Target, a bacterial PEGA domain-containing protein: MHHLHRFIFFSVAMVLAATSCSHVTFAPKSRQGLMLLAIPPSAQVYVDHRYWGTGIELERIPRLLPIGRHELLIVTPDHYPYYSTFTLKAHELLRRRPGLVRISEK

Starting nanobody, numbered sequentially along its chain: QVKLEESGGGLVQAGGSLRLSCAASGRTSGIKFVGWFRQTPGKERELVAAINFQWGTIHYADSVKGRFTISRDNAKSTVYLQMNSLKPEDTAVYYCAAIDSSSGRLYWGPGTQVTVSS

Predicted starting complex, target first:
């Protein structure tokens, strides 16, 4: 009952949002994104020059981005810095395993 | 809030040396990482050398180990890349990039051309 009530309420809210926001141009523009996989928990992640968070915060969590070219920089205490670019197509969820290389102390 | 300017690029014969400078201005006290990257036409930027002040680490790409040295002059807010035994393959536009912990942002310089003639 409570779960069904929330579902019905949610559906009505979605319909009202669509009707009341006939100029809602923000809905489909950012339906593509990046999901990072197998990144170290201590990683610090930068996308398009902005800090996104740590590996713990970002692992397996999709984040939306505009269509087009983006930059990824990952720095960690015990791996070489990782830098790459990627291009997102409309509605693409890009999954990346950056393959960070551990630092060998000599 | 942070501005980076590279200098020290130019034309040099193979076997020669150049010293690149990355001067940071603005609010620089939060800079925790500086990296040197290079790019040739049609290729992606590649990391050449980096210094991380948060963890006290220095990295070099395999292609430049033993030839290039990254260092810092805190009094001038400047990071250097000493490039020795230069090869034609080192020809590229060299960029510095810096992470500023206070803003949570990555900054890039406009780049400086290095050309190594054979």

All structures here are models, and the binding outcomes drawn from them are predictions rather than measurements.

## Trial 1: D100N

The starting nanobody is the first template, the running best against which changes are compared. D100N removes the charge from a CDR3 residue with no stable target contact. The calculation strongly disfavors it, and the variant cannot be placed reliably on the target. Contacts do not explain this, though the aspartate may help shape the loop.

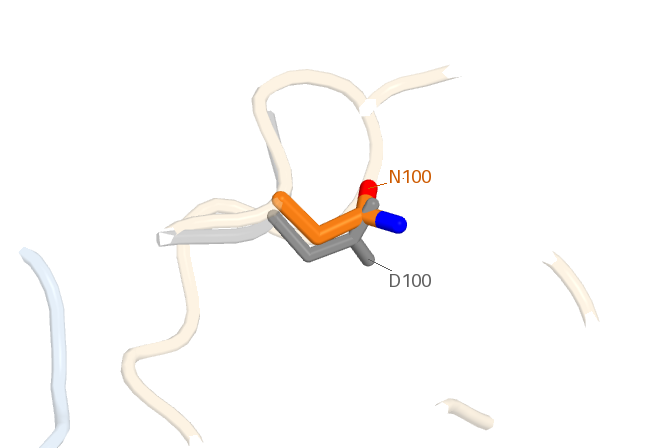
D100N, with no target residue near enough to draw; close-ups show old side chains in gray, new ones in orange and target residues in blue. Each close-up shows one of several predicted models, with close polar atoms joined by dashes; the text goes by what most predictions agree on, which may be fewer bonds.

## Trial 2: I99M/L106T

In CDR3, I99 rests against target Y46, L73 and V75, while L106 contacts target H49 and L73 and forms a backbone hydrogen bond with H49. I99M/L106T is heavily disfavored, and no dependable binding mode emerges. Flexible methionine or polar threonine may suit this largely hydrophobic patch poorly.

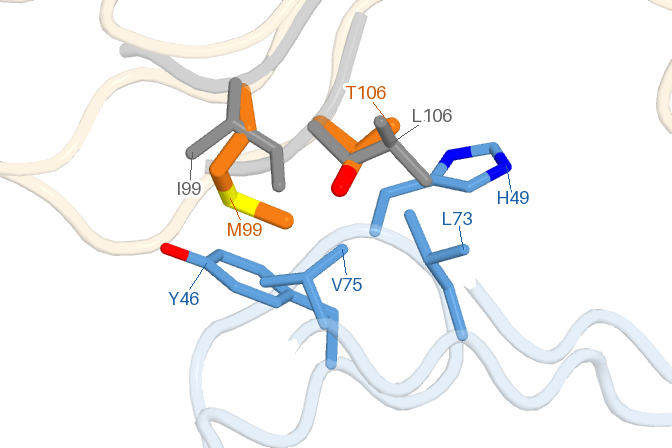
I99M/L106T overlaid on the template's pose, with target Y46, H49, L73 and V75.

## Trial 3: Q54E/D100N

This trial pairs D100N with a change at CDR2 residue Q54, which hydrogen-bonds to target Q44. The calculation again disfavors the variant by a wide margin, leaving its position uncertain. D100N does likewise alone, so little can be inferred about the glutamate.

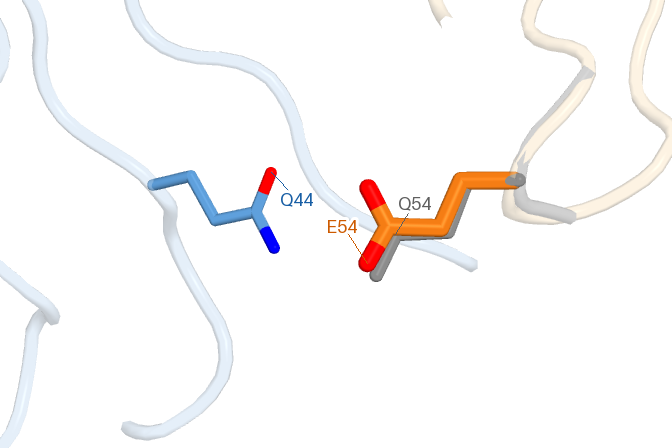
Q54E overlaid on the template's pose, beside target Q44.

## Trial 4: I99F/L106I

I99F/L106I alters both CDR3 residues that touch target L73 while keeping them hydrophobic. The pair is strongly disfavored and yields no trustworthy complex. Hydrophobicity alone appears insufficient. The phenyl ring may be too bulky, although the changes are not tested separately.

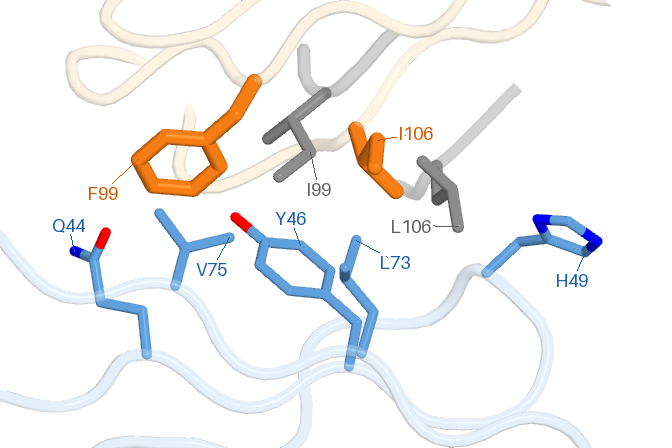
I99F/L106I with target Q44, Y46, H49, L73 and V75.

## Trial 5: T57I/I99Y

T57 in CDR2 only grazes target P77, whereas I99 lies against target Y46, L73 and V75. The calculation disfavors T57I/I99Y sharply, with no reliable placement. Every replacement of I99 has now fared poorly, suggesting a preference for its compact, branched shape, but each has had a companion change.

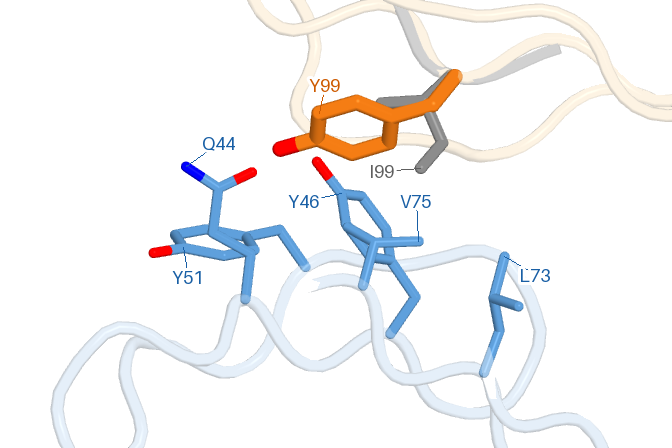
I99Y overlaid on the template's pose, with target Q44, Y46, Y51, L73 and V75.

## Trial 6: A50G/L106P

A50 in CDR2 lightly touches target P81, and L106 pairs its backbone with target H49. A50G/L106P is strongly disfavored, and its binding mode is unresolved. Proline has no amide hydrogen and restricts the backbone, so it could disrupt that pairing. Glycine may also loosen CDR2.

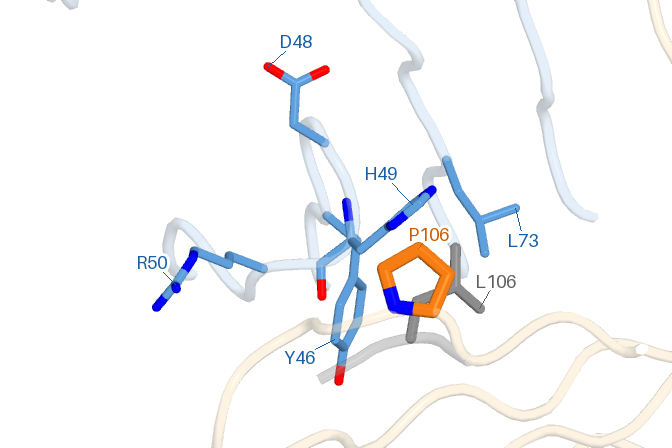
L106P overlaid on the template's pose, with target Y46, D48, H49, R50 and L73.

## Trial 7: F33I/G104K

F33 in CDR1 covers target V75 and P81, and G104 in CDR3 makes a backbone hydrogen bond with target Y51. The calculation heavily disfavors F33I/G104K and finds no convincing arrangement. Isoleucine may cover less surface than the ring, or the backbone pairing may depend on glycine's flexibility.

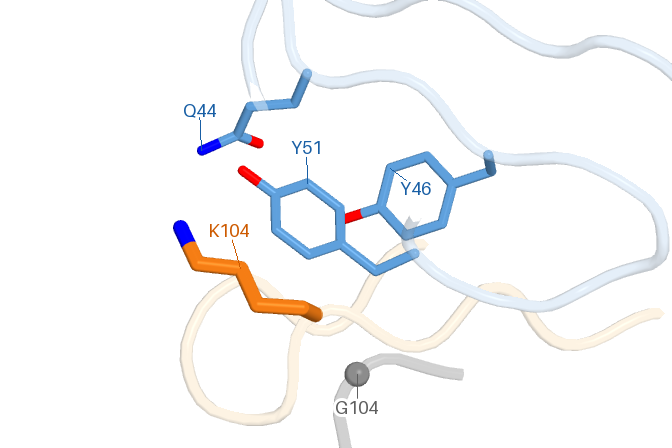
G104K with target Q44, Y46 and Y51.

## Trial 8: L106V

L106V shortens the CDR3 side chain that contacts target H49 and L73. This change is favored by the calculation and enters the template. Valine retains both contacts and the backbone bond to H49, and also meets target Y46. Its β-branched shape may suit an extended backbone running along the target.

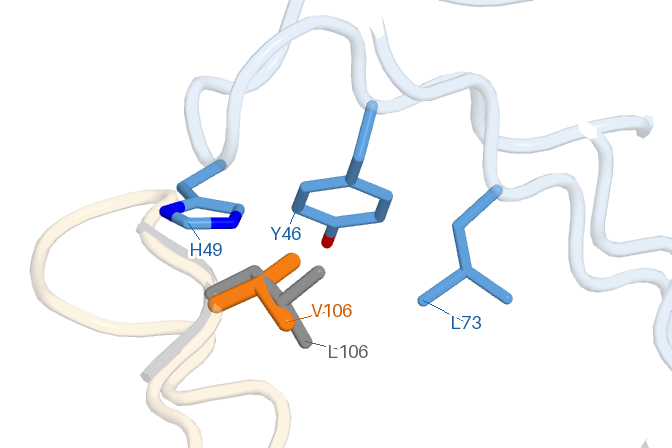
L106V with target Y46, H49 and L73.

## Trial 9: G56K/S102E

Neither G56 in CDR2 nor S102 in CDR3 touches the target consistently. The calculation favors G56K/S102E, and both changes are carried forward. The new charged residues also lack lasting target contacts, so the interface offers no direct explanation, and neither can be credited alone.

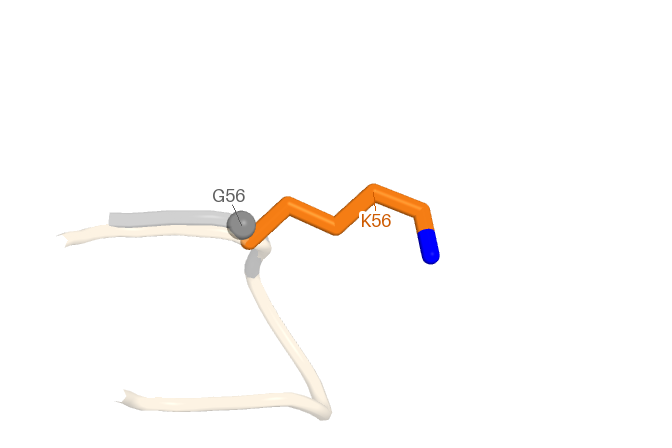
G56K, with no target residue near enough to draw.

## Trial 10: K32T/S101A

In the current template, CDR1 residue K32 hydrogen-bonds to target Q44 and Y46, while S101 in CDR3 has no persistent contact. K32T/S101A is favored, and the template takes both changes. T32 makes no regular target contact, and A101 just brushes target Y46. The lysine's bonds appear dispensable, perhaps because exposed polar groups are equally well satisfied by water.

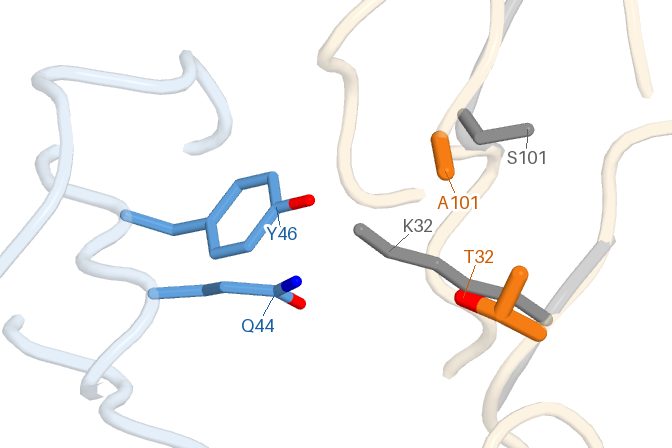
K32T/S101A with target Q44 and Y46.

## Trial 11: F33L

F33L replaces the CDR1 ring lying on target V75 and P81 with an aliphatic side chain. The calculation strongly disfavors it. Leucine scarcely reaches either residue, and a new contact between binder L47 and target Y80 does not compensate. This isolated change suggests that the patch needs phenylalanine's broad, flat face.

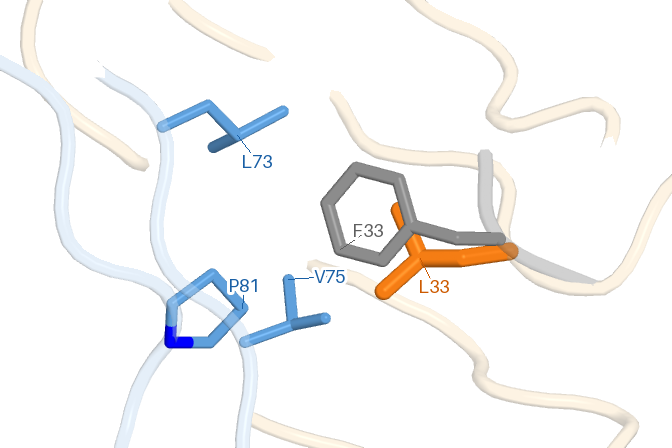
F33L with target L73, V75 and P81.

## Trial 12: A50Y

A50Y introduces a large ring where the binder's alanine makes only slight contact with target P81. It is disfavored by a large margin, and the complex cannot be modeled with confidence. There is probably too little room, since binder F33, L47 and H59 already surround that proline.

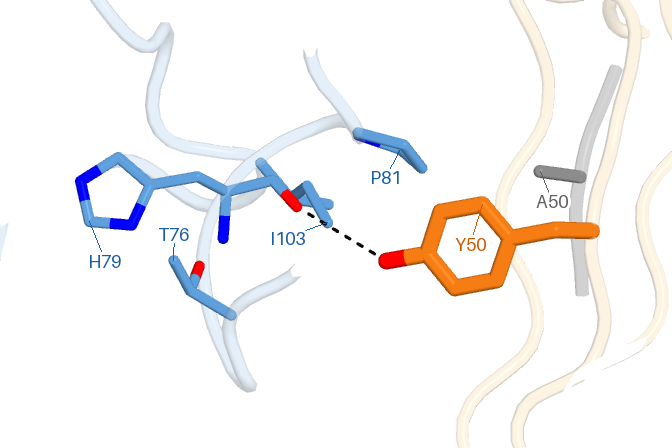
A50Y with target T76, H79, P81 and I103.

## Trial 13: V106L

V106L restores the original leucine in place of the valine touching target Y46, H49 and L73. The calculation is essentially indifferent, and the template keeps valine. Leucine loses the Y46 contact but preserves the others, including the backbone bond. Valine's earlier advantage therefore seems to depend on the surrounding sequence.

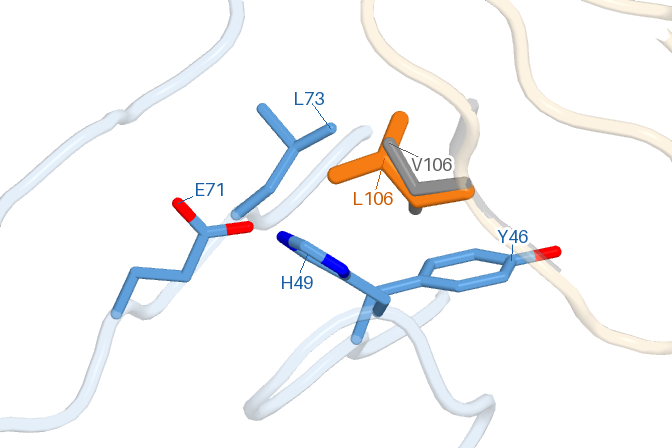
V106L with target Y46, H49, E71 and L73.

## Trial 14: Q54E/W55S

In CDR2, Q54 now only skims target Q44, while W55 spreads across target Q44, V75, T76 and P77. Q54E/W55S is strongly disfavored. E54 still grazes Q44, but S55 retains only P77. Elsewhere, binder R45 loses its packing against target Y83, and binder R105 against target R50. Removing the large indole is the likelier cause, although it is not isolated.

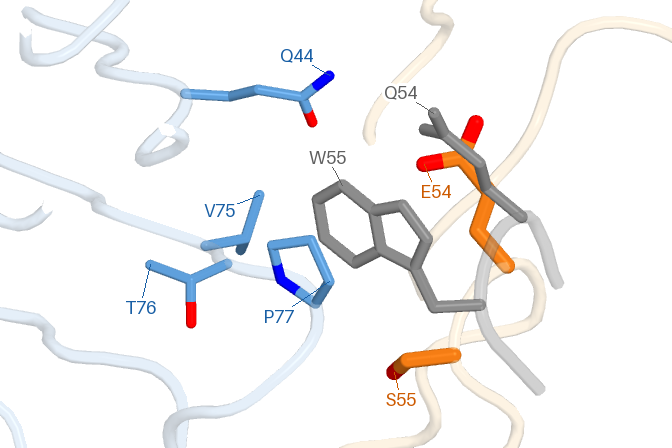
Q54E/W55S with target Q44, V75, T76 and P77.

## Trial 15: F33M/T57F

Binder F33 sits on target V75 and P81, and binder T57 now leans against target I103. The calculation disfavors F33M/T57F heavily and settles on no credible orientation. This fits a need for the ring at position 33, though added bulk at 57 could contribute.

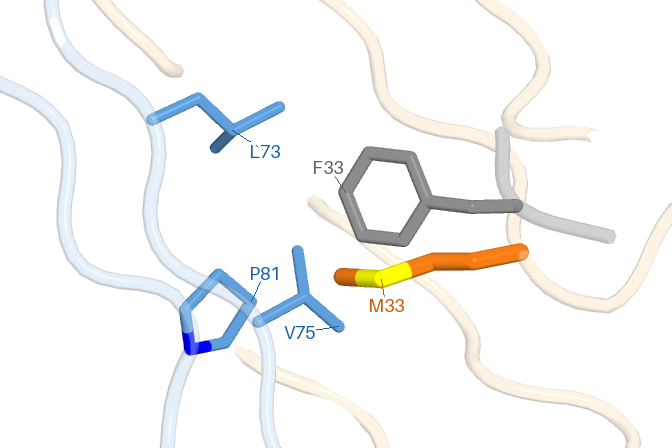
F33M with target L73, V75 and P81.

## Trial 16: S103E/V106L

S103 in CDR3 has no sustained target contact, and V106 touches target Y46, H49 and L73. S103E/V106L is neither favored nor disfavored, so the template stands. E103 stays clear of the target, and L106 behaves as in trial 13. Binder W108 loses its hydrogen bond to target H49 without evident cost, suggesting that this bond is secondary.

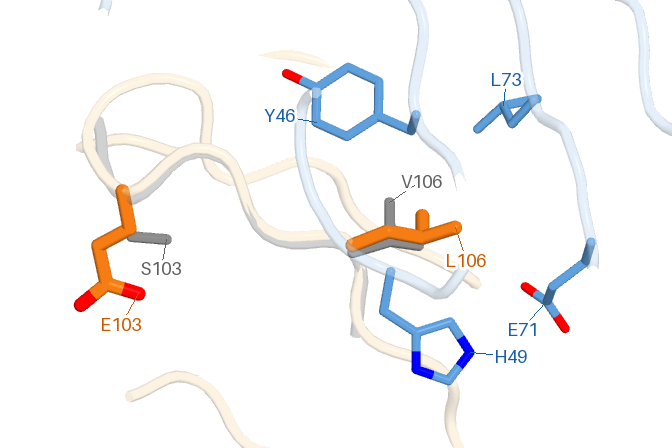
S103E/V106L with target Y46, H49, E71 and L73.

## Final design and target preferences

The best design is the template from trial 10, carrying K32T/G56K/S101A/S102E/L106V. The calculation strongly favors it over the starting nanobody, and its interface is modeled with confidence.

Final sequence: QVKLEESGGGLVQAGGSLRLSCAASGRTSGITFVGWFRQTPGKERELVAAINFQWKTIHYADSVKGRFTISRDNAKSTVYLQMNSLKPEDTAVYYCAAIDAESGRVYWGPGTQVTVSS

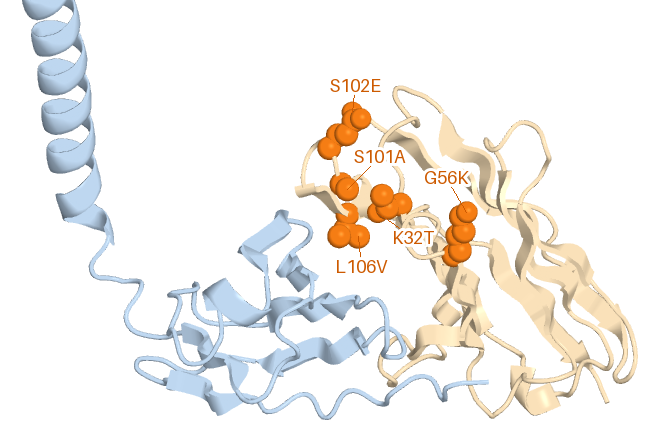
The final complex, with the target in pale blue, the binder in pale orange and side chains that differ from the start as orange spheres.

The predictions favor a binder that covers the target's hydrophobic strand surface and neighboring prolines with well-fitted side chains. The clearest case is phenylalanine at binder position 33, over target V75 and P81. With less direct evidence, they favor tryptophan at 55 across target Q44 and V75 to P77, and isoleucine at 99 against target Y46, L73 and V75. Valine or leucine suits position 106, beside target H49 and L73.

The modeled interface also pairs the backbones of binder G104 and V106 with target Y51 and H49. Binder F37, R45 and W108 gather around target Y83, binder L47 and H59 meet target P81, and binder E44 hydrogen-bonds to target T85, though these six binder residues are never varied.

The predictions argue against F33L, a bulky residue at 50, and D100N, despite that aspartate's lack of stable target contact. Variants that shrink W55, replace I99 or G104, or put proline at 106 are also disfavored, but only in combination with other changes. The calculation is most permissive at binder positions 32, 56 and 101 to 103, where the accommodated side chains make little or no contact with the target.